# Shaping an antibody against a bacterial HPr domain

The target is an HPr domain-containing protein from Eubacteriales, and the sequence used here may cover just one domain of it. The site is mostly helical, with a charged stretch beside a leucine-rich hydrophobic patch.

Target sequence: MSEVKVMFNTLEDIRKYLRALDSFNGDLDLQYESQIVDGKSLLGILSLGIGKLLNLKLHYGNPDELMEKIGFCCCR

The binder is an antibody Fv, made of paired heavy-chain and light-chain variable domains.

Starting design: VH: QVQLVQSGAEVKKPGASVKVSCKAFGYTFTDYLMHWVRQAPGQGLEWVGWIFPKNGFTKYAQKFQGRVTMTRDTSISTAYMELSRLRSDDTAVYYCARGIETEDGTYYDVWGQGTMVTVSS VL: DIQMTQSPSSVSASVGDRVTIACRASQDIYNYLNWYQQRPGKAPQLLIYAASRLQSGVPSRFSGSGSGTDFTLTINSLQPEDFATYYCQQGDTFPYTFGGGTKLEIK

Folding the sequences together gives this model.
């Protein structure tokens, strides 16, 4: 299981992220504090909040492919 | 089924504030953004902003930043828009609309009936 | 902000005609273009979303096409209830801007 820090500054950043993941074969979650949502759910991600530092947890899938697709929203 | 019902028409003087309500029926109020859109008489449509009822997060159009406040009361499935320091060019019908935000973009599938706000000296 | 330019601003047509309305965005909005119908004194109603997807309950004589910056709404075989104002709206990014509208009048 790989973990990556991500942040979305706008609803539009979330949409871009989801579009980048359209072809990604993997299972991932997003977490903020105790809240965990499906990492491919726009409404779920929006419920965690905009401008929050989120933990992306990759349960299945190629981490190098993931980083290539979503590097634009990764932090540190 | 899915319906948005807004508060009644308002007549205000310049410098006053107005608060318009929008009550949601037939769906889970906290699961969708609520947008506000206005239309001056004989004119087109102008986006004001949105609120996410689940957490109260808002986004406003720049021209309204500092004058508009959007709130909600989830216990009665009601969204509010308050516009302050009114001027005559704020005269418009104010609509609430349920937002659909997916990978297919943002669109408004259900609209309230509109609330006429008239600002006159 | 994304400017939405709609043309024509008005059109006169007869029942049975085919009408085409154009909408241009000032930048690429992918397929995030929506069309609304507004009858006099009423709220707008969604016709088409994602450029070409017909909203449930909307007659099949309405169709949308385009992507990127250039979009078209087509009404085949115009009916009396279609006389209204039509707005395009970009759903890509805030502020979610609308076109100036096209008023469709009976000839």
């Amino acid at each position: 299981m790989s973990e990556v820090k991500v942040m979305f500054n706008t609803l539009e950043d979330i949409r871009k992220y989801l579009r980048a993941l359209d072809s990604f074969n993997g299972d991932l979650d997003l977490q903020y504090e105790s809240q965990i949502v499906d990492g491919k759910s726009l409404l779920g991600i929006l419920s965690l909040g905009i401008g929050k530092l989120l933990n992306l947890k990759l349960h299945y899938g190629n981490p190098d492919e993931l980083m290539e697709k979503i590097g634009f929203c990764c932090c540190r | 089924q899915v319906q948005l019902v807004q508060s009644g028409a308002e007549v205000k003087k310049p410098g006053a504030s107005v608060k318009v309500s929008c009550k949601a029926f037939g769906y889970t109020f906290t699961d969708y953004l609520m947008h506000w859109v206005r239309q001056a008489p004989g004119q087109g449509l102008e986006w004001v902003g949105w609120i996410f009822p689940k957490n109260g997060f808002t986004k406003y159009a720049q021209k309204f930043q500092g004058r508009v406040t959007m709130t909600r009361d989830t216990s009665i499935s009601t969204a509010y828009m308050e516009l302050s320091r009114l001027r005559s060019d704020d005269t418009a019908v104010y609509y609430c609309a349920r937002g659909i935000e997916t990978e297919d973009g943002t669109y408004y599938d259900v609209w309230g009936q509109g609330t006429m706000v008239t600002v006159s000296s | 902000d994304i400017q939405m330019t709609q043309s024509p601003s008005s059109v006169s047509a007869s029942v049975g005609d085919r009408v085409t309305i154009a909408c241009r965005a000032s930048q690429d909005i992918y397929n995030y273009l929506n069309w609304y119908q507004q009858r006099p004194g009423k709220a707008p109603q969604l016709l088409i979303y994602a450029a070409s997807r017909l909203q449930s309950g909307v007659p099949s004589r309405f169709s949308g096409s385009g992507s990127g910056t250039d979009f078209t709404l087509t009404i085949n075989s115009l009916q009396p209830e279609d006389f209204a104002t039509y707005y395009c709206q970009q759903g890509d990014t805030f502020p979610y801007t609308f076109g100036g509208g096209t008023k469709l009048e009976i000839k």

All structures and binding changes here come from computer prediction, with nothing measured at the bench. Residues are numbered sequentially along each chain, not by an antibody scheme.

At the start, heavy-chain Leu33, Phe52 and Phe57 cover the target's Leu46, Ser47 and Ile50. The heavy-chain CDR3 loop and the light-chain loops meet the charged stretch, including target Glu12, Arg15 and Arg19. Each round makes replacements in the running best.

## Round 1: heavy-chain F52H / light-chain D92Q

In terms of predicted binding, F52H/D92Q is a large step backward from the starting design. Heavy-chain Phe52 had rested against target Leu46 and Ser47, while the backbone of light-chain Asp92 hydrogen-bonded to target Arg15. The variant cannot be placed reliably on the target. It makes a ring more polar and removes a negative charge, and either change could be responsible.

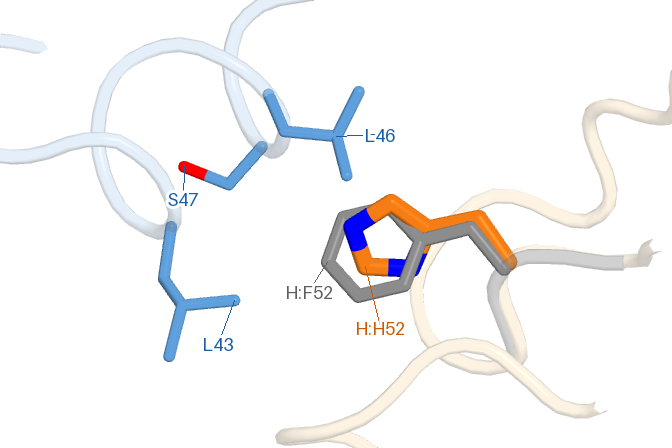
Heavy-chain F52H laid onto the earlier pose, with the old side chain gray, the new one orange, and target Leu43, Leu46 and Ser47 blue. Throughout, dashed lines are the polar contacts of just the one model drawn; the text follows the consensus of the predictions, so the two can differ.

## Round 2: light-chain D92H

Once D92H is introduced, the modelled interaction weakens sharply, and no dependable pose emerges. Histidine could in principle keep the backbone hydrogen bond to target Arg15, so the aspartate side chain seems to matter too. Its negative charge may complement the target's nearby arginines.

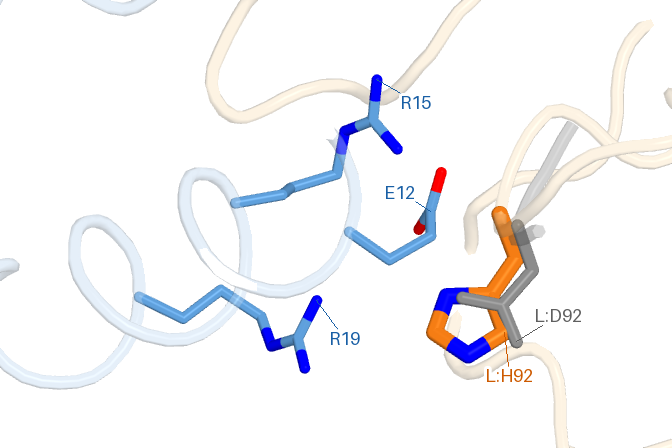
Light-chain D92H with target Glu12, Arg15 and Arg19.

## Round 3: light-chain F94A

Evaluating F94A suggests better binding, and the variant becomes the running best. Light-chain residue 94 hydrogen-bonds to target Glu12 through its backbone both before and after. That bond needs no aromatic ring, and a small methyl group may let the loop settle more comfortably beside the charged glutamate.

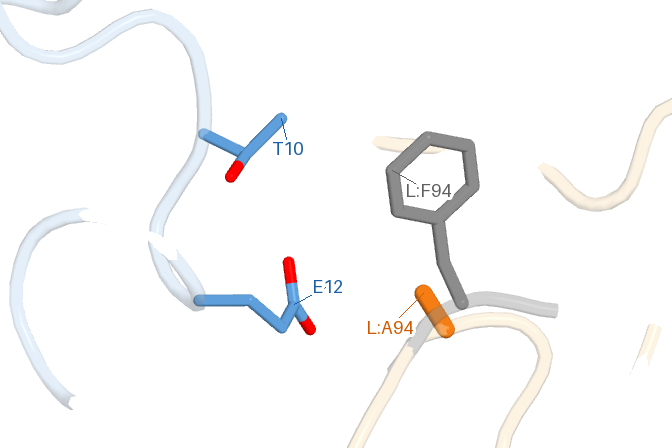
Light-chain F94A with target Thr10 and Glu12.

## Round 4: heavy-chain F52H

The F52H variant will presumably bind far more weakly than the running best. The pose shifts, and the histidine leaves target Leu46 and Ser47 to graze Asn9. New contacts form around target Thr10 and Leu11, but heavy-chain Leu33, Phe57 and Thr106 lose their respective holds on target Leu43, Ile50 and Arg15. A smaller, polar ring is probably a poor anchor on this hydrophobic patch.

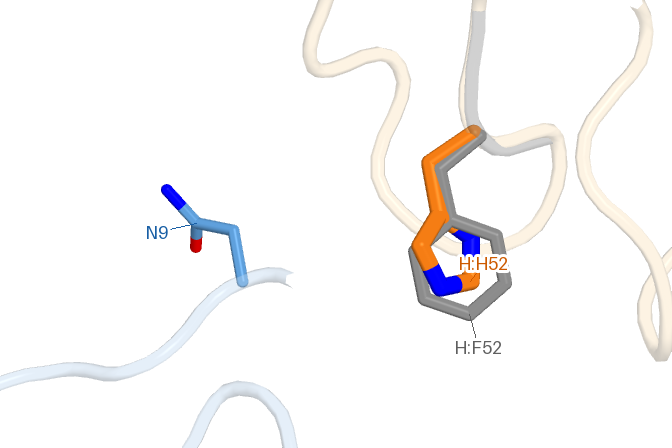
Heavy-chain F52H near target Asn9, with the old binder laid onto the new pose.

## Round 5: heavy-chain F52V/E103Q

With F52V/E103Q applied, predicted binding is greatly reduced, and the binder's placement becomes uncertain. Valine is hydrophobic but may be too short to cover target Leu46 and Ser47 as phenylalanine does. Heavy-chain Glu103 had only brushed target Arg15, though the effect of neutralizing it cannot be separated out here.

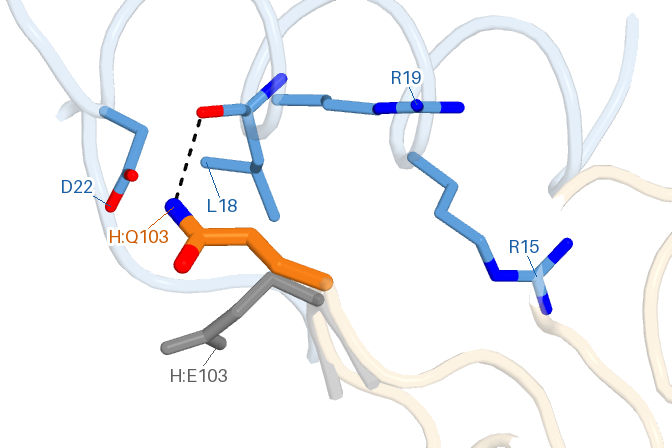
Heavy-chain E103Q with target Arg15, Leu18, Arg19 and Asp22.

## Round 6: heavy-chain F52M

With F52M, the modelled complex seems more loosely bound. Methionine keeps the contacts with target Leu46 and Ser47 and adds Leu43. Heavy-chain Leu33 also gains target Leu46, while heavy-chain Phe57 loses target Ile50. The setback is milder than with histidine, which suggests that hydrophobic bulk does part of the job and a flat, rigid shape does the rest.

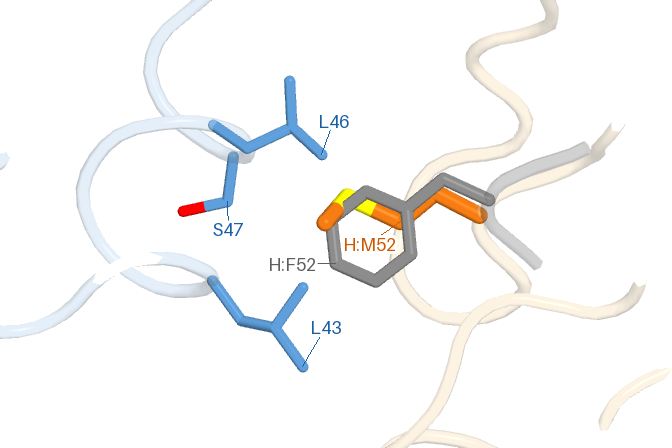
Heavy-chain F52M with target Leu43, Leu46 and Ser47.

## Round 7: light-chain Y30R

For predicted binding, Y30R is a step back from the running best. Like the tyrosine before it, the new arginine lies against target Arg19, but it brings two positive charges close together. Their repulsion may outweigh an added contact between heavy-chain Phe52 and target Leu43.

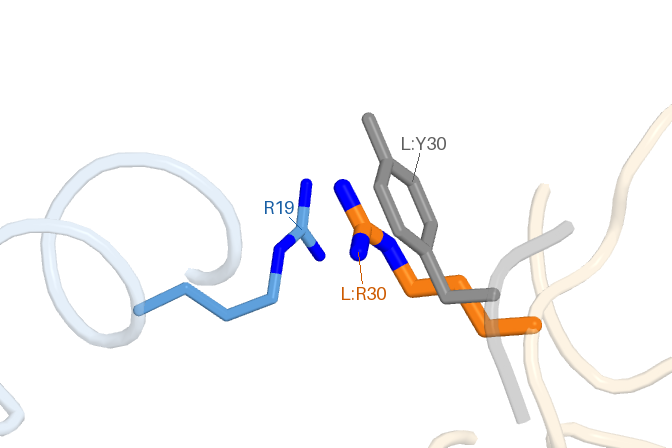
Light-chain Y30R with target Arg19.

## Round 8: heavy-chain E101Q / light-chain A94H

Once E101Q/A94H is introduced, the computed interaction weakens greatly, leaving no trustworthy pose. Heavy-chain Glu101 had lightly touched target Leu11, Arg15 and Leu42, and light-chain Ala94 had bonded to target Glu12 through its backbone. Losing a charge near the arginine could hurt, as could restoring bulk beside the glutamate.

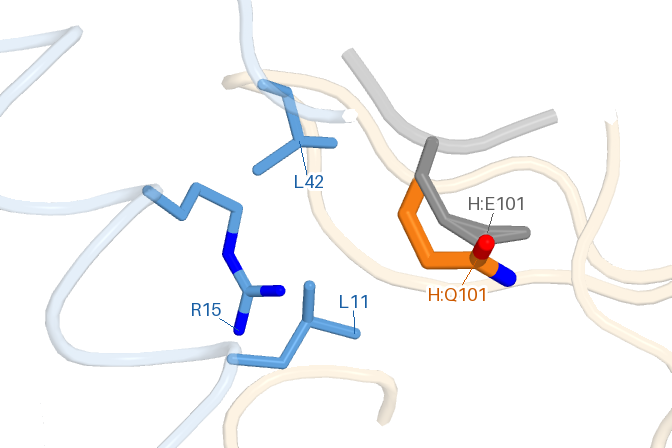
Heavy-chain E101Q with target Leu11, Arg15 and Leu42.

## Round 9: light-chain D92N

Modelling D92N suggests poorer binding. The backbone hydrogen bond to target Arg15 survives, and heavy-chain Glu101 even gains contact with target Leu43. Because asparagine is nearly aspartate's shape but neutral, this is a cleaner hint that negative charge is useful at light-chain position 92.

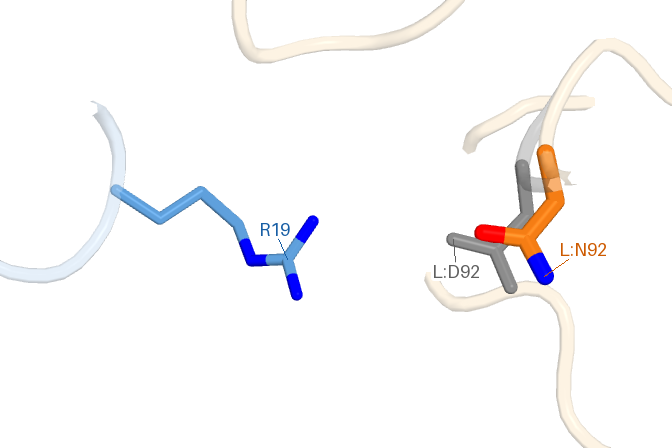
Light-chain D92N with target Arg19.

## Round 10: heavy-chain E103L / light-chain Y30R

The E103L/Y30R variant is expected to bind more strongly than the running best, and both replacements carry forward. Where heavy-chain Glu103 only skimmed target Arg15, leucine nestles against target Leu18 and Arg19. Heavy-chain Asn55 gains a hydrogen bond to the backbone of target Ser47, while light-chain Asp92 loses its bond to target Arg15.

Light-chain Arg30 still faces the like charge of target Arg19. Since Y30R alone was unfavorable on this same background, the leucine is the likely source of the gain. It plausibly suits both the target's leucine and the nonpolar stem of its arginine.

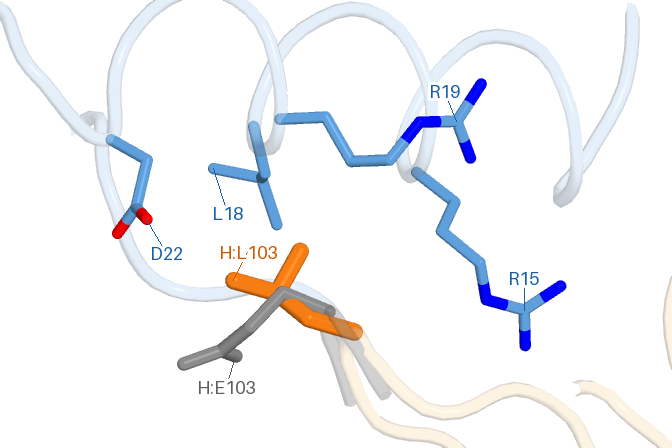
Heavy-chain E103L with target Arg15, Leu18, Arg19 and Asp22.

## Round 11: heavy-chain E101I

With E101I applied, binding is predicted to fall steeply. Isoleucine presses against target Leu11 and Leu42, which glutamate hardly reached. Heavy-chain Phe52 gains target Leu43 and light-chain Asp92 regains its bond to target Arg15, while heavy-chain Trp50 comes off target Leu46. These contacts do not explain so large a drop. The glutamate's charge near target Arg15 may be worth more than the added packing.

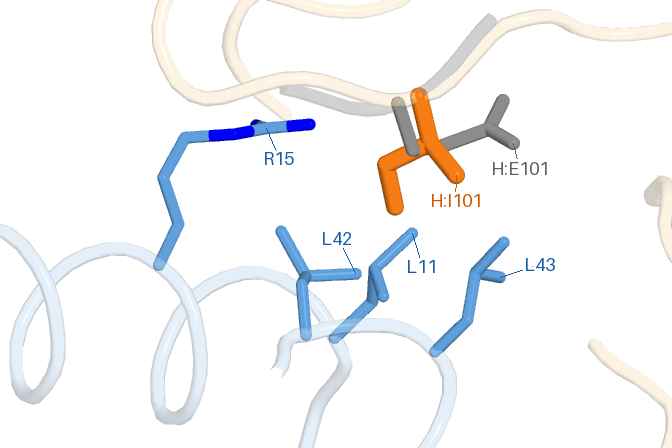
Heavy-chain E101I with target Leu11, Arg15, Leu42 and Leu43.

## Round 12: heavy-chain D31K/T106E

With D31K/T106E, the predicted complex looks less tightly bound. Heavy-chain residue 31 stays at the fringe of target Leu43 despite its reversed charge, and heavy-chain residue 106 trades a hydrogen bond with target Arg15 for a salt bridge. That trade looks attractive, so the contacts leave the loss unexplained, and neither replacement can be singled out.

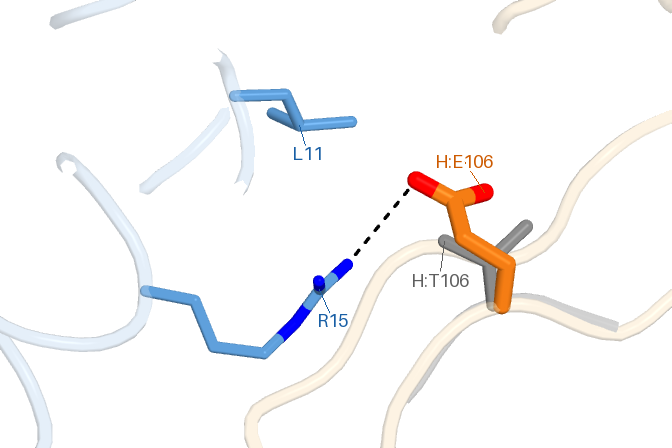
Heavy-chain T106E with target Leu11 and Arg15.

## Round 13: heavy-chain F52D/F57L

In terms of computed binding, F52D/F57L falls far behind the running best. Heavy-chain Phe52 had covered target Leu46 and Ser47, with heavy-chain Phe57 against target Gly49, and the variant has no reliable pose. Burying an aspartate against leucine is generally costly, although this pair alone cannot assign the blame.

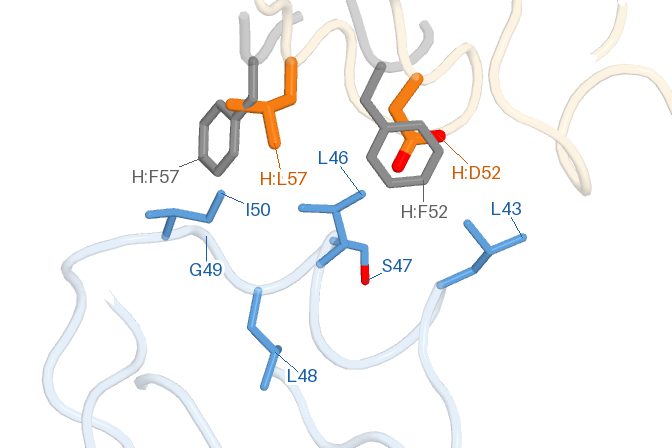
Heavy-chain F52D/F57L with target Leu43 and the stretch from Leu46 to Ile50.

## Round 14: heavy-chain F57L

Once F57L is introduced alone, the predicted interaction strengthens, giving a new running best. Phenylalanine had leaned on target Gly49, whereas leucine meets the side chains of target Leu46 and Ile50. Its compact, branched shape seems to fit these aliphatic neighbors better. The result also points to F52D as the trouble in round 13.

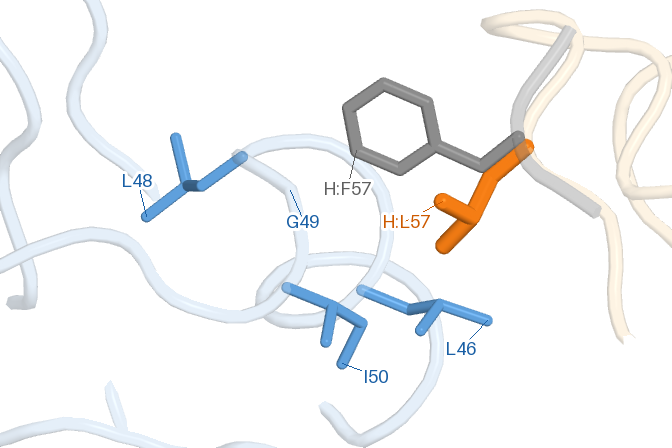
Heavy-chain F57L with target Leu46, Leu48, Gly49 and Ile50.

## Round 15: light-chain D92K

The prediction for D92K points to poorer binding. Aspartate and lysine both make only glancing contact with target Glu12 and Arg15, but light-chain Tyr32 now loses its packing against that arginine. A positive charge probably sits badly near the target's arginines, in line with the other replacements at this position.

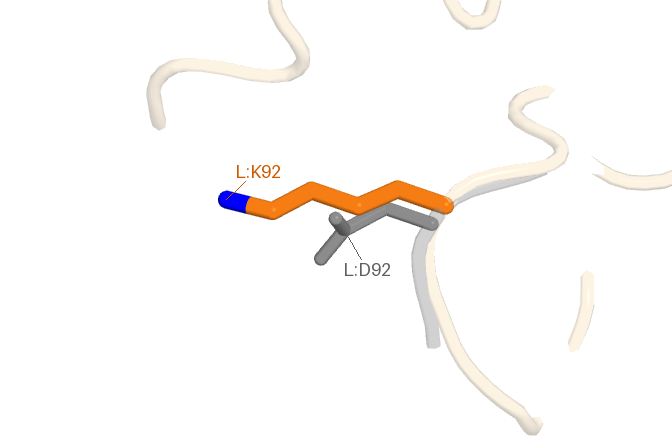
Light-chain D92K, with no target residue close enough to be drawn.

## Round 16: heavy-chain E101K / light-chain T93S

The E101K/T93S variant is expected to bind much more weakly than the running best, and its pose is unresolved. Lysine reverses a charge that sat near target Arg15, while serine removes a methyl group from a residue that rested on target Glu12. Round 11 makes the lost glutamate a reasonable suspect, but the serine may contribute.

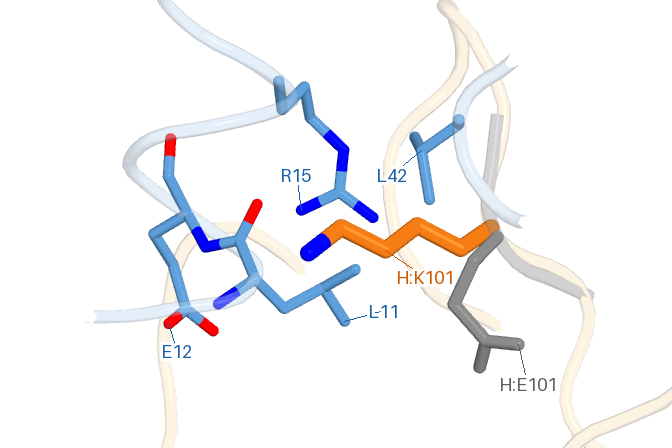
Heavy-chain E101K laid onto the earlier pose, with target Leu11, Glu12, Arg15 and Leu42.

## Round 17: heavy-chain L57Y

With L57Y applied, modelled binding is reduced. Tyrosine keeps the contact with target Ile50 but gives up Leu46. Both aromatic residues seen at this position trail leucine, which suggests that fit counts for more than size here.

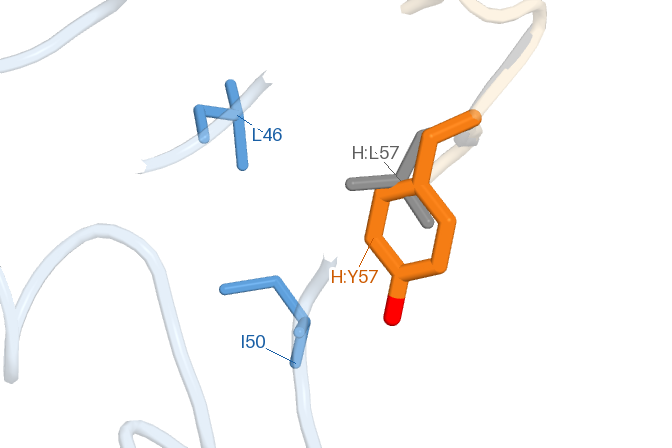
Heavy-chain L57Y with target Leu46 and Ile50.

## The final design

The overall best comes from round 14 and carries heavy-chain F57L/E103L and light-chain Y30R/A94 in place of the starting residues, the alanine coming from F94A. It is predicted to bind far better than the starting design, with a confidently modelled interface.

Final design: VH: QVQLVQSGAEVKKPGASVKVSCKAFGYTFTDYLMHWVRQAPGQGLEWVGWIFPKNGLTKYAQKFQGRVTMTRDTSISTAYMELSRLRSDDTAVYYCARGIETLDGTYYDVWGQGTMVTVSS VL: DIQMTQSPSSVSASVGDRVTIACRASQDIRNYLNWYQQRPGKAPQLLIYAASRLQSGVPSRFSGSGSGTDFTLTINSLQPEDFATYYCQQGDTAPYTFGGGTKLEIK

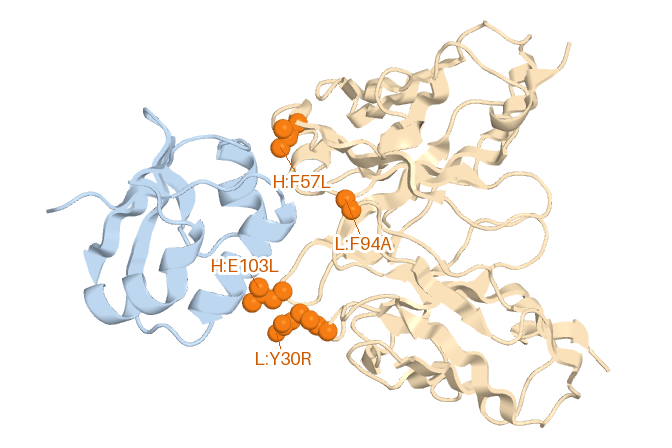
The final complex, with the target pale blue, the binder pale orange, and side chains that differ from the start as orange spheres.

## What this target wants from a binder

On the hydrophobic patch around target Leu43, Leu46 and Ile50, the predictions favor phenylalanine at heavy-chain 52 and leucine at heavy-chain 57, supported by heavy-chain Leu33, Trp50 and Asn55. They also favor leucine at heavy-chain 103 against target Leu18 and Arg19. Light-chain Arg30 accompanies that leucine without evidence of a benefit of its own.

On the charged stretch, the favored design hydrogen-bonds to target Arg15 through heavy-chain Thr102 and Thr106, to target Arg19 through light-chain Tyr32, and to target Glu12 through light-chain Tyr96 and the backbone of a small residue at light-chain 94. The acidic side chains of heavy-chain Glu101 and light-chain Asp92 appear worth keeping, even though their direct contacts are slight.

The predictions argue against polar or flexible substitutes at heavy-chain 52, aromatic rings at heavy-chain 57 or light-chain 94, and removing either of those acids. Extra contacts alone are a poor guide, since variants that add packing or a salt bridge can still be predicted to bind more weakly.